A lone histidine sits among the largely oily residues of this binding site on Major allergen Pru ar 1, from Sesamum. Facing it is a 72-residue minibinder with three helices. All the structures and binding effects here come from computation, and none from measurement.

The target: MGAITYDIEIPSSIPAAKMFKAVVLDADTLIPKIMPQAIKSIEILEGDGGVGTIKIIHFGEGSQYKSAKHRVDAIDTENLTHSYTIVEGDALAGVLESITYHVKIVPTEDGGCICKNRSIYYTKGDVEITGEKIKEGRRRQCRCSRPLRLTSKPIQMPETITTTCFCLNTVTCLI

The starting binder: DDDEEDEEEREALEFLLVLALQALNMMGEPPEAQEEMISYLANADSSSSMSRRLRRFFRRFRRFLRRQRRRQ

Here is the predicted structure of the unmutated complex.
Amino acid sequence: MGAITYDIEIPSSIPAAKMFKAVVLDADTLIPKIMPQAIKSIEILEGDGGVGTIKIIHFGEGSQYKSAKHRVDAIDTENLTHSYTIVEGDALAGVLESITYHVKIVPTEDGGCICKNRSIYYTKGDVEITGEKIKEGRRRQCRCSRPLRLTSKPIQMPETITTTCFCLNTVTCLI
Amino acid sequence: DDDEEDEEEREALEFLLVLALQALNMMGEPPEAQEEMISYLANADSSSSMSRRLRRFFRRFRRFLRRQRRRQ
Repeated sequence: MGAITYDIEIPSSIPAAKMFKAVVLDADTLIPKIMPQAIKSIEILEGDGGVGTIKIIHFGEGSQYKSAKHRVDAIDTENLTHSYTIVEGDALAGVLESITYHVKIVPTEDGGCICKNRSIYYTKGDVEITGEKIKEGRRRQCRCSRPLRLTSKPIQMPETITTTCFCLNTVTCLI
Repeated sequence: DDDEEDEEEREALEFLLVLALQALNMMGEPPEAQEEMISYLANADSSSSMSRRLRRFFRRFRRFLRRQRRRQ
């Protein structure tokens, strides 16, 4: 069984706790209300919404897929983290065992936040990801392609919201 | 000195972008689709009123979803 990790960061001027409440704690209500073309409804099958909860996500007309079953893996309101796993659904396409998401909202010194989104695609044991697919995991090493310019000081290669970030670290090294 | 309206607009669009990313997570969309969504929605014209910018965001988001549907 292999795993492919992908990281996306979105900076925001919204305070971290406020963002976390909106896009994690209230997501089950807000997403179907605001974006019904993506997610039509979310139902709890087991649990109370906390860790171990099983949900079924019914997709909207904007998706070719019908539904997915999620398991809540972690909710930490103090550290502003949330993790969950797609354990069944059309998106697994017979080649993935599961997809795990880790969301972390990190406060920044200016009063905003950085929304860190990590997805991990676990392949089924005997499914071989081709060289191009394996290179996709390598391409997830952090590499900033378009800088966010704020000053005339020496330019660093900062992240953009439009590009993949690649990191060369071995542990939880991405950002 | 009209920076208050611009800041509210930016915050609303930032929130909607992050929320859309969470929606794509829930759908299991692949990383290429997530990058494409961010690029497509982040390049929206910001010179209009807030209600026009929000309507444009949702129109573009629906268009993006239709494009992903066709690719399958």

The binder's first helix lies across the site, with its M26 against that histidine, H70. Each mutant is built on the running best and compared with it.

## A20M+E35Q+S39R

True or false: relative to the starting binder, A20M+E35Q+S39R would favor binding? False; predicted binding is about the same. The binder's M20 touches target M35, as alanine did, and position 39 stays out of contact. On helix 2, Q35 trades glutamate's hydrogen bond to target Y6 for packing against I8. That bond seems dispensable in this shifted pose.

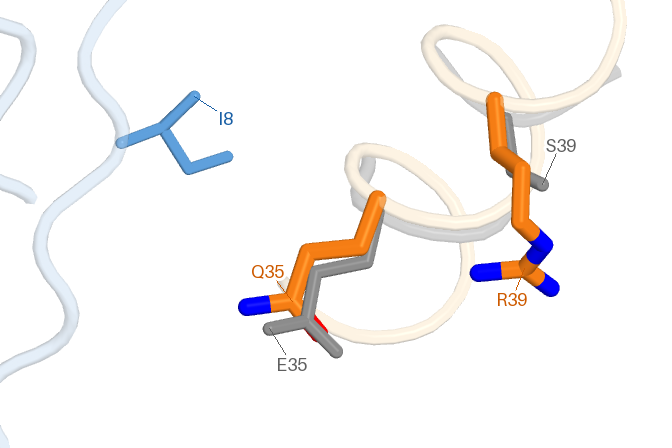
E35Q and S39R with target I8, the old binder overlaid on the new pose; old side chains are gray, new ones orange and target residues blue. Throughout, dashed lines are the polar contacts of just the one model drawn; the text goes by what most predictions agree on, which may be fewer bonds.

## P31L+Q34R

True or false: P31L+Q34R strengthens binding? False; modelled binding gets weaker. On helix 2, L31 keeps proline's contacts with target Y6 and Y121 and adds I134, while R34 leaves I8 to hydrogen-bond with Y121. But the pose shifts, and the binder's L21, F58 and F61 lose hydrophobic contacts, which may outweigh those gains.

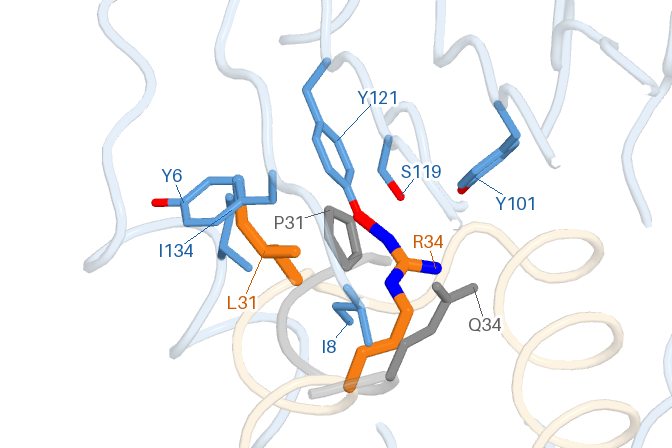
P31L and Q34R with target Y6, I8, Y121 and I134, the old binder overlaid on the new pose.

## V18I+N25D+E35A

What does V18I+N25D+E35A do to binding? It is predicted to impair it. The binder's I18 keeps target I10, M19 and C115 but loses V23, and A35 gives up Y6. D25 preserves asparagine's hydrogen bonds to target Y101 and N117, though a charge may sit poorly in such oily surroundings. No single edit can be blamed.

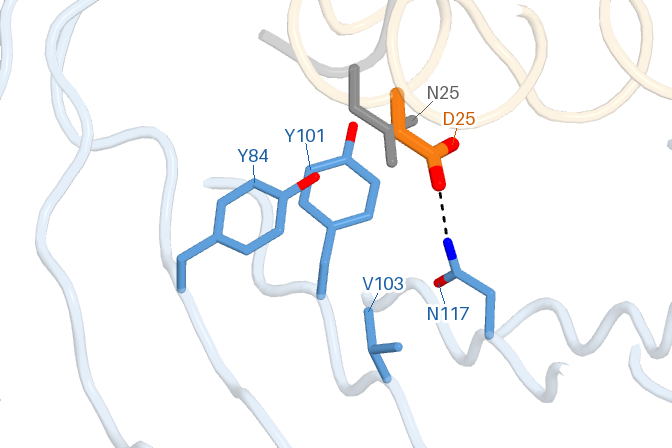
N25D with target Y84, Y101, V103 and N117.

## F15Y+L17K+R71L

Does F15Y+L17K+R71L strengthen the binder's hold? Yes, predicted binding improves, and this becomes the running best. Where the binder's F15 lay against target A22, V23 and I34, Y15 meets I14, M19 and A22. K17 still packs against target I10, as lysine's long hydrocarbon stem allows, and L71 only grazes target K21.

The pose shifts, bringing the binder's L16 and L24 onto target I175 and T170. This reach to the target's tail may help, but the edits share the credit.

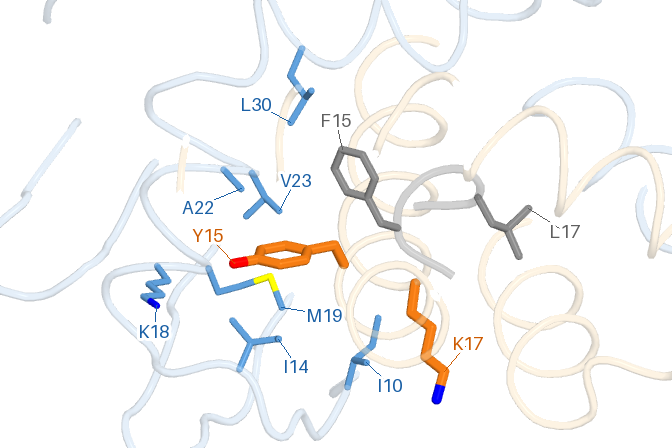
F15Y and L17K with target I10, I14, M19, A22 and V23.

## E29D+R56L

Is predicted binding stronger or weaker with E29D+R56L? Weaker. In the loop after helix 1, D29 keeps the backbone hydrogen bond to target Y121. On helix 3, L56 drops arginine's faint contact with target Q37 and I175, and the binder's R53 loses its hydrogen bond to I175. That residue ends the target chain, so its carboxylate plausibly favors positive neighbors.

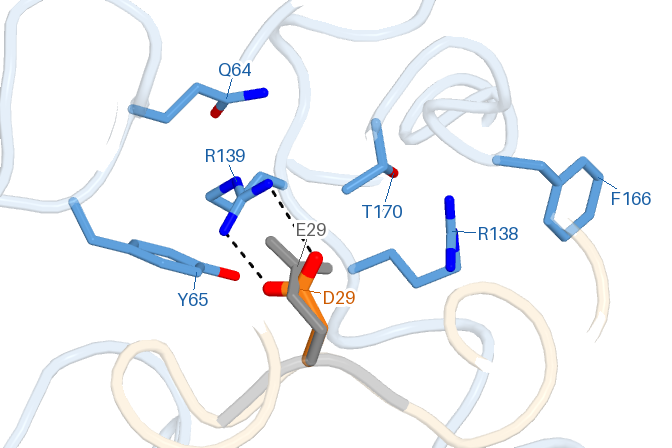
E29D with target Y65, R138, R139 and F166.

## Y15A+M27Q

True or false: relative to the running best, Y15A+M27Q would favor binding? False; the prediction goes against it. The binder's A15 only brushes target I14, M19 and V23, where tyrosine had a broad ring to offer. Q27 keeps target F59 and hydrogen-bonds to S63, but loses A38. Both edits remove hydrophobic surface, a likely cost.

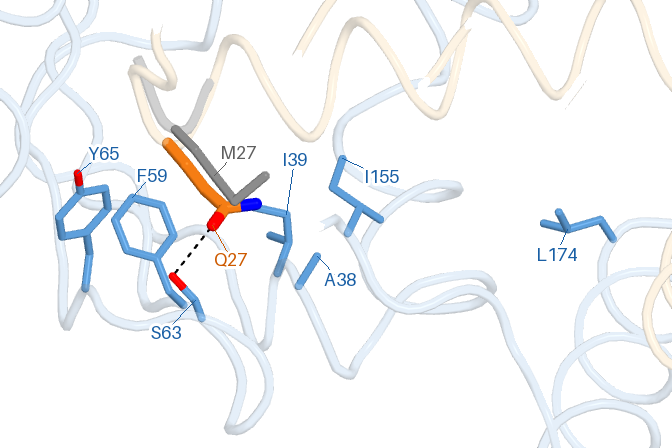
M27Q with target A38, F59 and S63.

## L19E+A20S+F57Y

True or false: L19E+A20S+F57Y strengthens binding? False; it weakens in the model. The binder's L19 nestles among target V23, L30, I31 and I34. Glutamate loses I31 and puts a charge in that oily patch, making it the main suspect. S20 still skims target M35, and Y57 keeps phenylalanine's contact with I34.

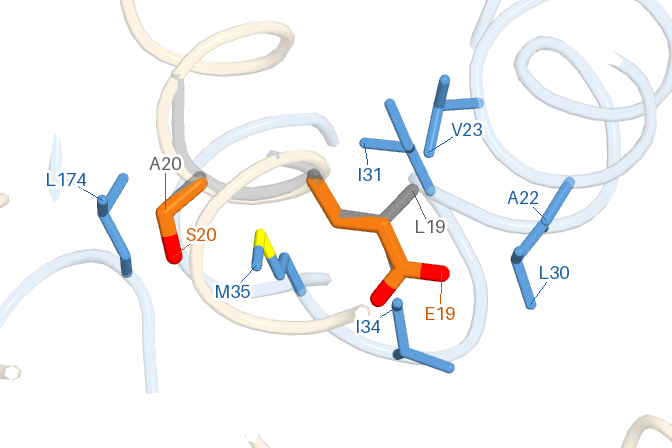
L19E and A20S with target V23, L30, I31, I34 and M35.

## E11Y+E14K+R53H

What does E11Y+E14K+R53H do to binding? It impairs predicted binding. The binder's Y11 and K14 both stay against target I14, and K14 hydrogen-bonds to S13 and, through its backbone, S12. The shorter H53 keeps target T172 but loses arginine's packing and hydrogen bond with I175. The binder's L16 and L24 also leave the tail, suggesting a looser grip there.

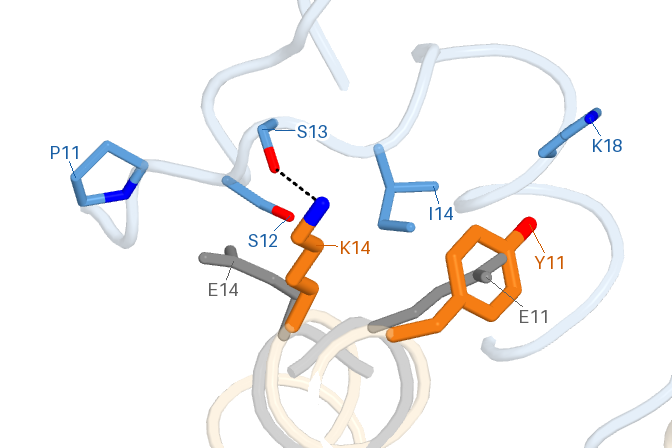
E14K and E11Y with target S12, S13, I14 and K18.

## E14G+S47R

Does E14G+S47R strengthen the binder's hold? No, predicted binding stays roughly where it was, and the running best is kept. The binder's G14 loses the packing against target I14 but hydrogen-bonds to S12 through its backbone, which needs no side chain. Loop position 47 makes no lasting contact either way. The glutamate appears expendable here.

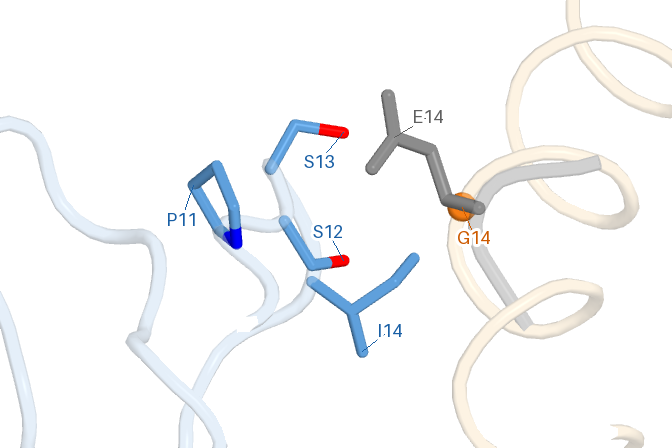
E14G with target S12, S13 and I14.

## E29R+Q34M

Does E29R+Q34M give stronger or weaker binding? Weaker, by prediction. The binder's R29 keeps its backbone bond to target Y121 and adds hydrogen bonds to Y65 and I175. M34 exchanges glutamine's contact with target Y6 and hydrogen bond to S119 for packing against I8. The pose shifts and the binder's L16 and L24 again leave the tail, so the new bonds may come at the expense of the overall fit.

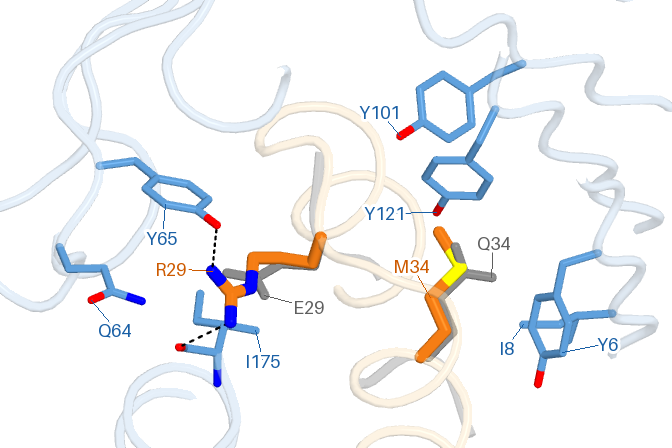
E29R and Q34M with target Y6, I8, Y65, Y121 and I175.

## A12L+S51A

True or false: relative to the running best, A12L+S51A would favor binding? True, in the model, and both edits are carried forward. Neither binder position has a steady target contact, before or after. Elsewhere, the binder's L21 gains target I8, and F64 moves from A22 to T29 and K33. The edits might steady helices 1 and 3, but their own contacts offer no explanation.

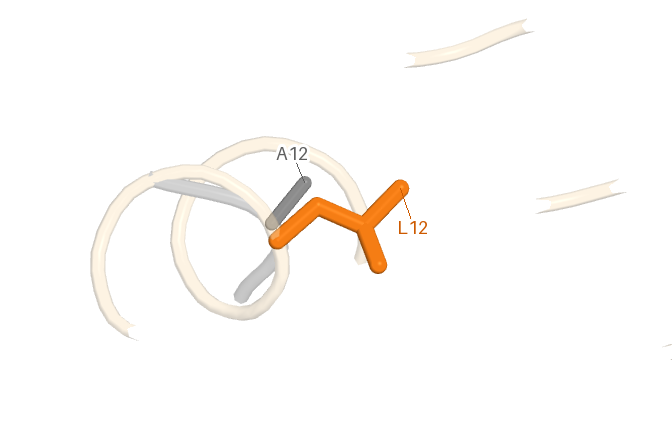
A12L, with no target residue close enough to draw.

## E29I+A44M+L54V

True or false: E29I+A44M+L54V strengthens binding? False; computed binding gets weaker. The binder's E29 now has a salt bridge to target R138 as well as its backbone bond to Y121. Isoleucine loses both, a plausible cause. Position 44 stays clear of the target, and V54 only brushes I175, as leucine did.

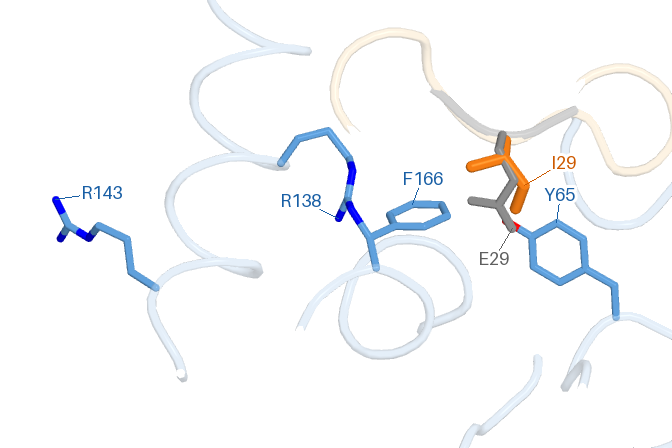
E29I with target Y65, R138, R143 and F166.

## F58M+R59E

What does F58M+R59E do to binding? The model says it impairs it. Neither helix 3 position holds a target contact before or after, yet the binder's R53 and R56 both lose their hydrogen bonds to target I175. Altered helix packing or the reversed charge could be responsible, though the contacts cannot settle it.

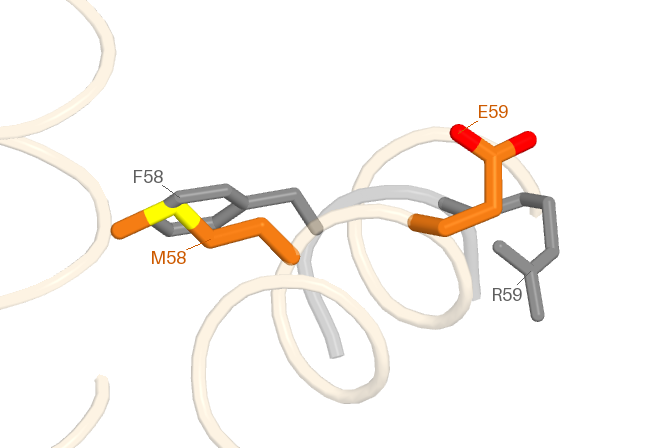
F58M and R59E, with no target residue close enough to draw.

## R56E+R62G

Does R56E+R62G strengthen the binder's hold? No, predicted binding gets much weaker. The binder's E56 loses arginine's hydrogen bond to target I175 and may repel the terminal carboxylate. G62 barely reaches target Q37, and glycine could loosen helix 3. The pose shifts, pulling the binder's L19 off target L30 and I34.

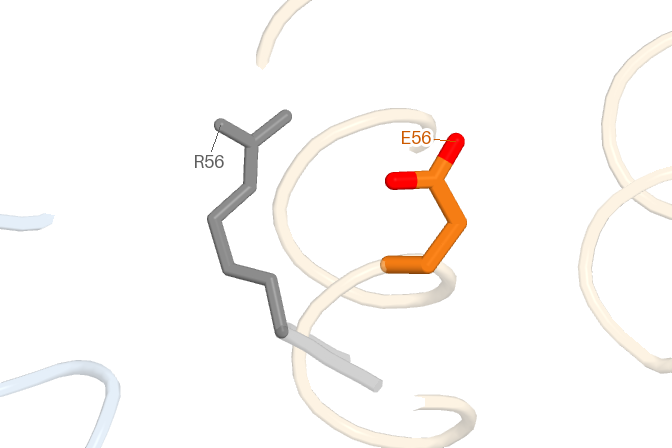
R56E, the old binder overlaid on the new pose, with no target residue close enough to draw.

## E14A+G28A

Is E14A+G28A expected to bind more strongly or more weakly? Far more weakly. The binder's A14 keeps target I14 but loses the hydrogen bonds to S12 and S13. A28, like glycine, only grazes target I86, A91, I99 and Y101.

Since glycine was tolerated at position 14 on an earlier running best, suspicion leans toward G28A. The turn after helix 1 may need glycine's backbone freedom, though no mutant tests this alone.

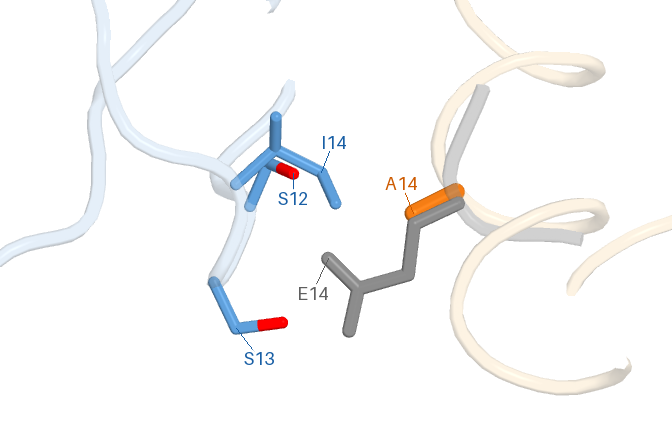
E14A with target S12, S13 and I14.

## What the target wants

The best design overall carries F15Y+L17K+R71L and A12L+S51A, and is predicted to bind better than the start, with a confidently modelled interface.

Its sequence: DDDEEDEEERELLEYLKVLALQALNMMGEPPEAQEEMISYLANADSSSSMARRLRRFFRRFRRFLRRQRRLQ

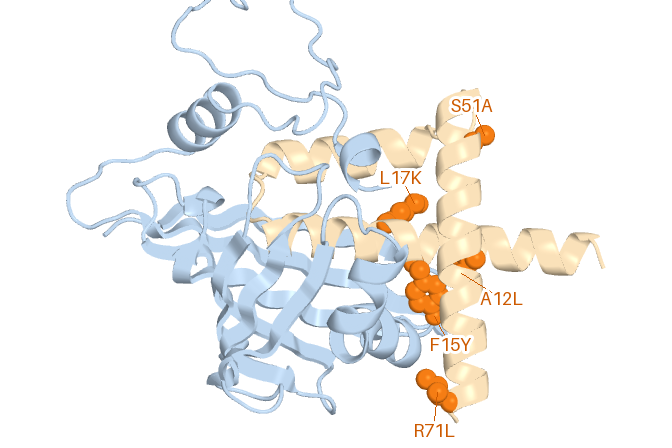
The final complex, target pale blue and binder pale orange, with side chains that differ from the start as orange spheres.

The predictions favor a hydrophobic face on helix 1. The binder's Y15 puts a ring against target I14, M19 and A22, while V18 and L19 cover the patch around V23. L21 meets target I8 and I10, M26 meets I31 and H70, and M27 meets A38 and F59.

Polar partners surround that face. The binder's N25 bonds to target Y101 and N117, E29 pairs with R138, and Q34 bonds to S119. The target's tail appears to suit leucines at binder positions 16 and 24 and arginines at 53 and 56, while F57, F61 and F64 cover the stretch from target T29 to I34.

The predictions argue against a charge at binder position 19, a small residue at 15, and replacing G28, E29 or the arginines that hold the tail. Each of those edits came with others, so these cautions remain inferences.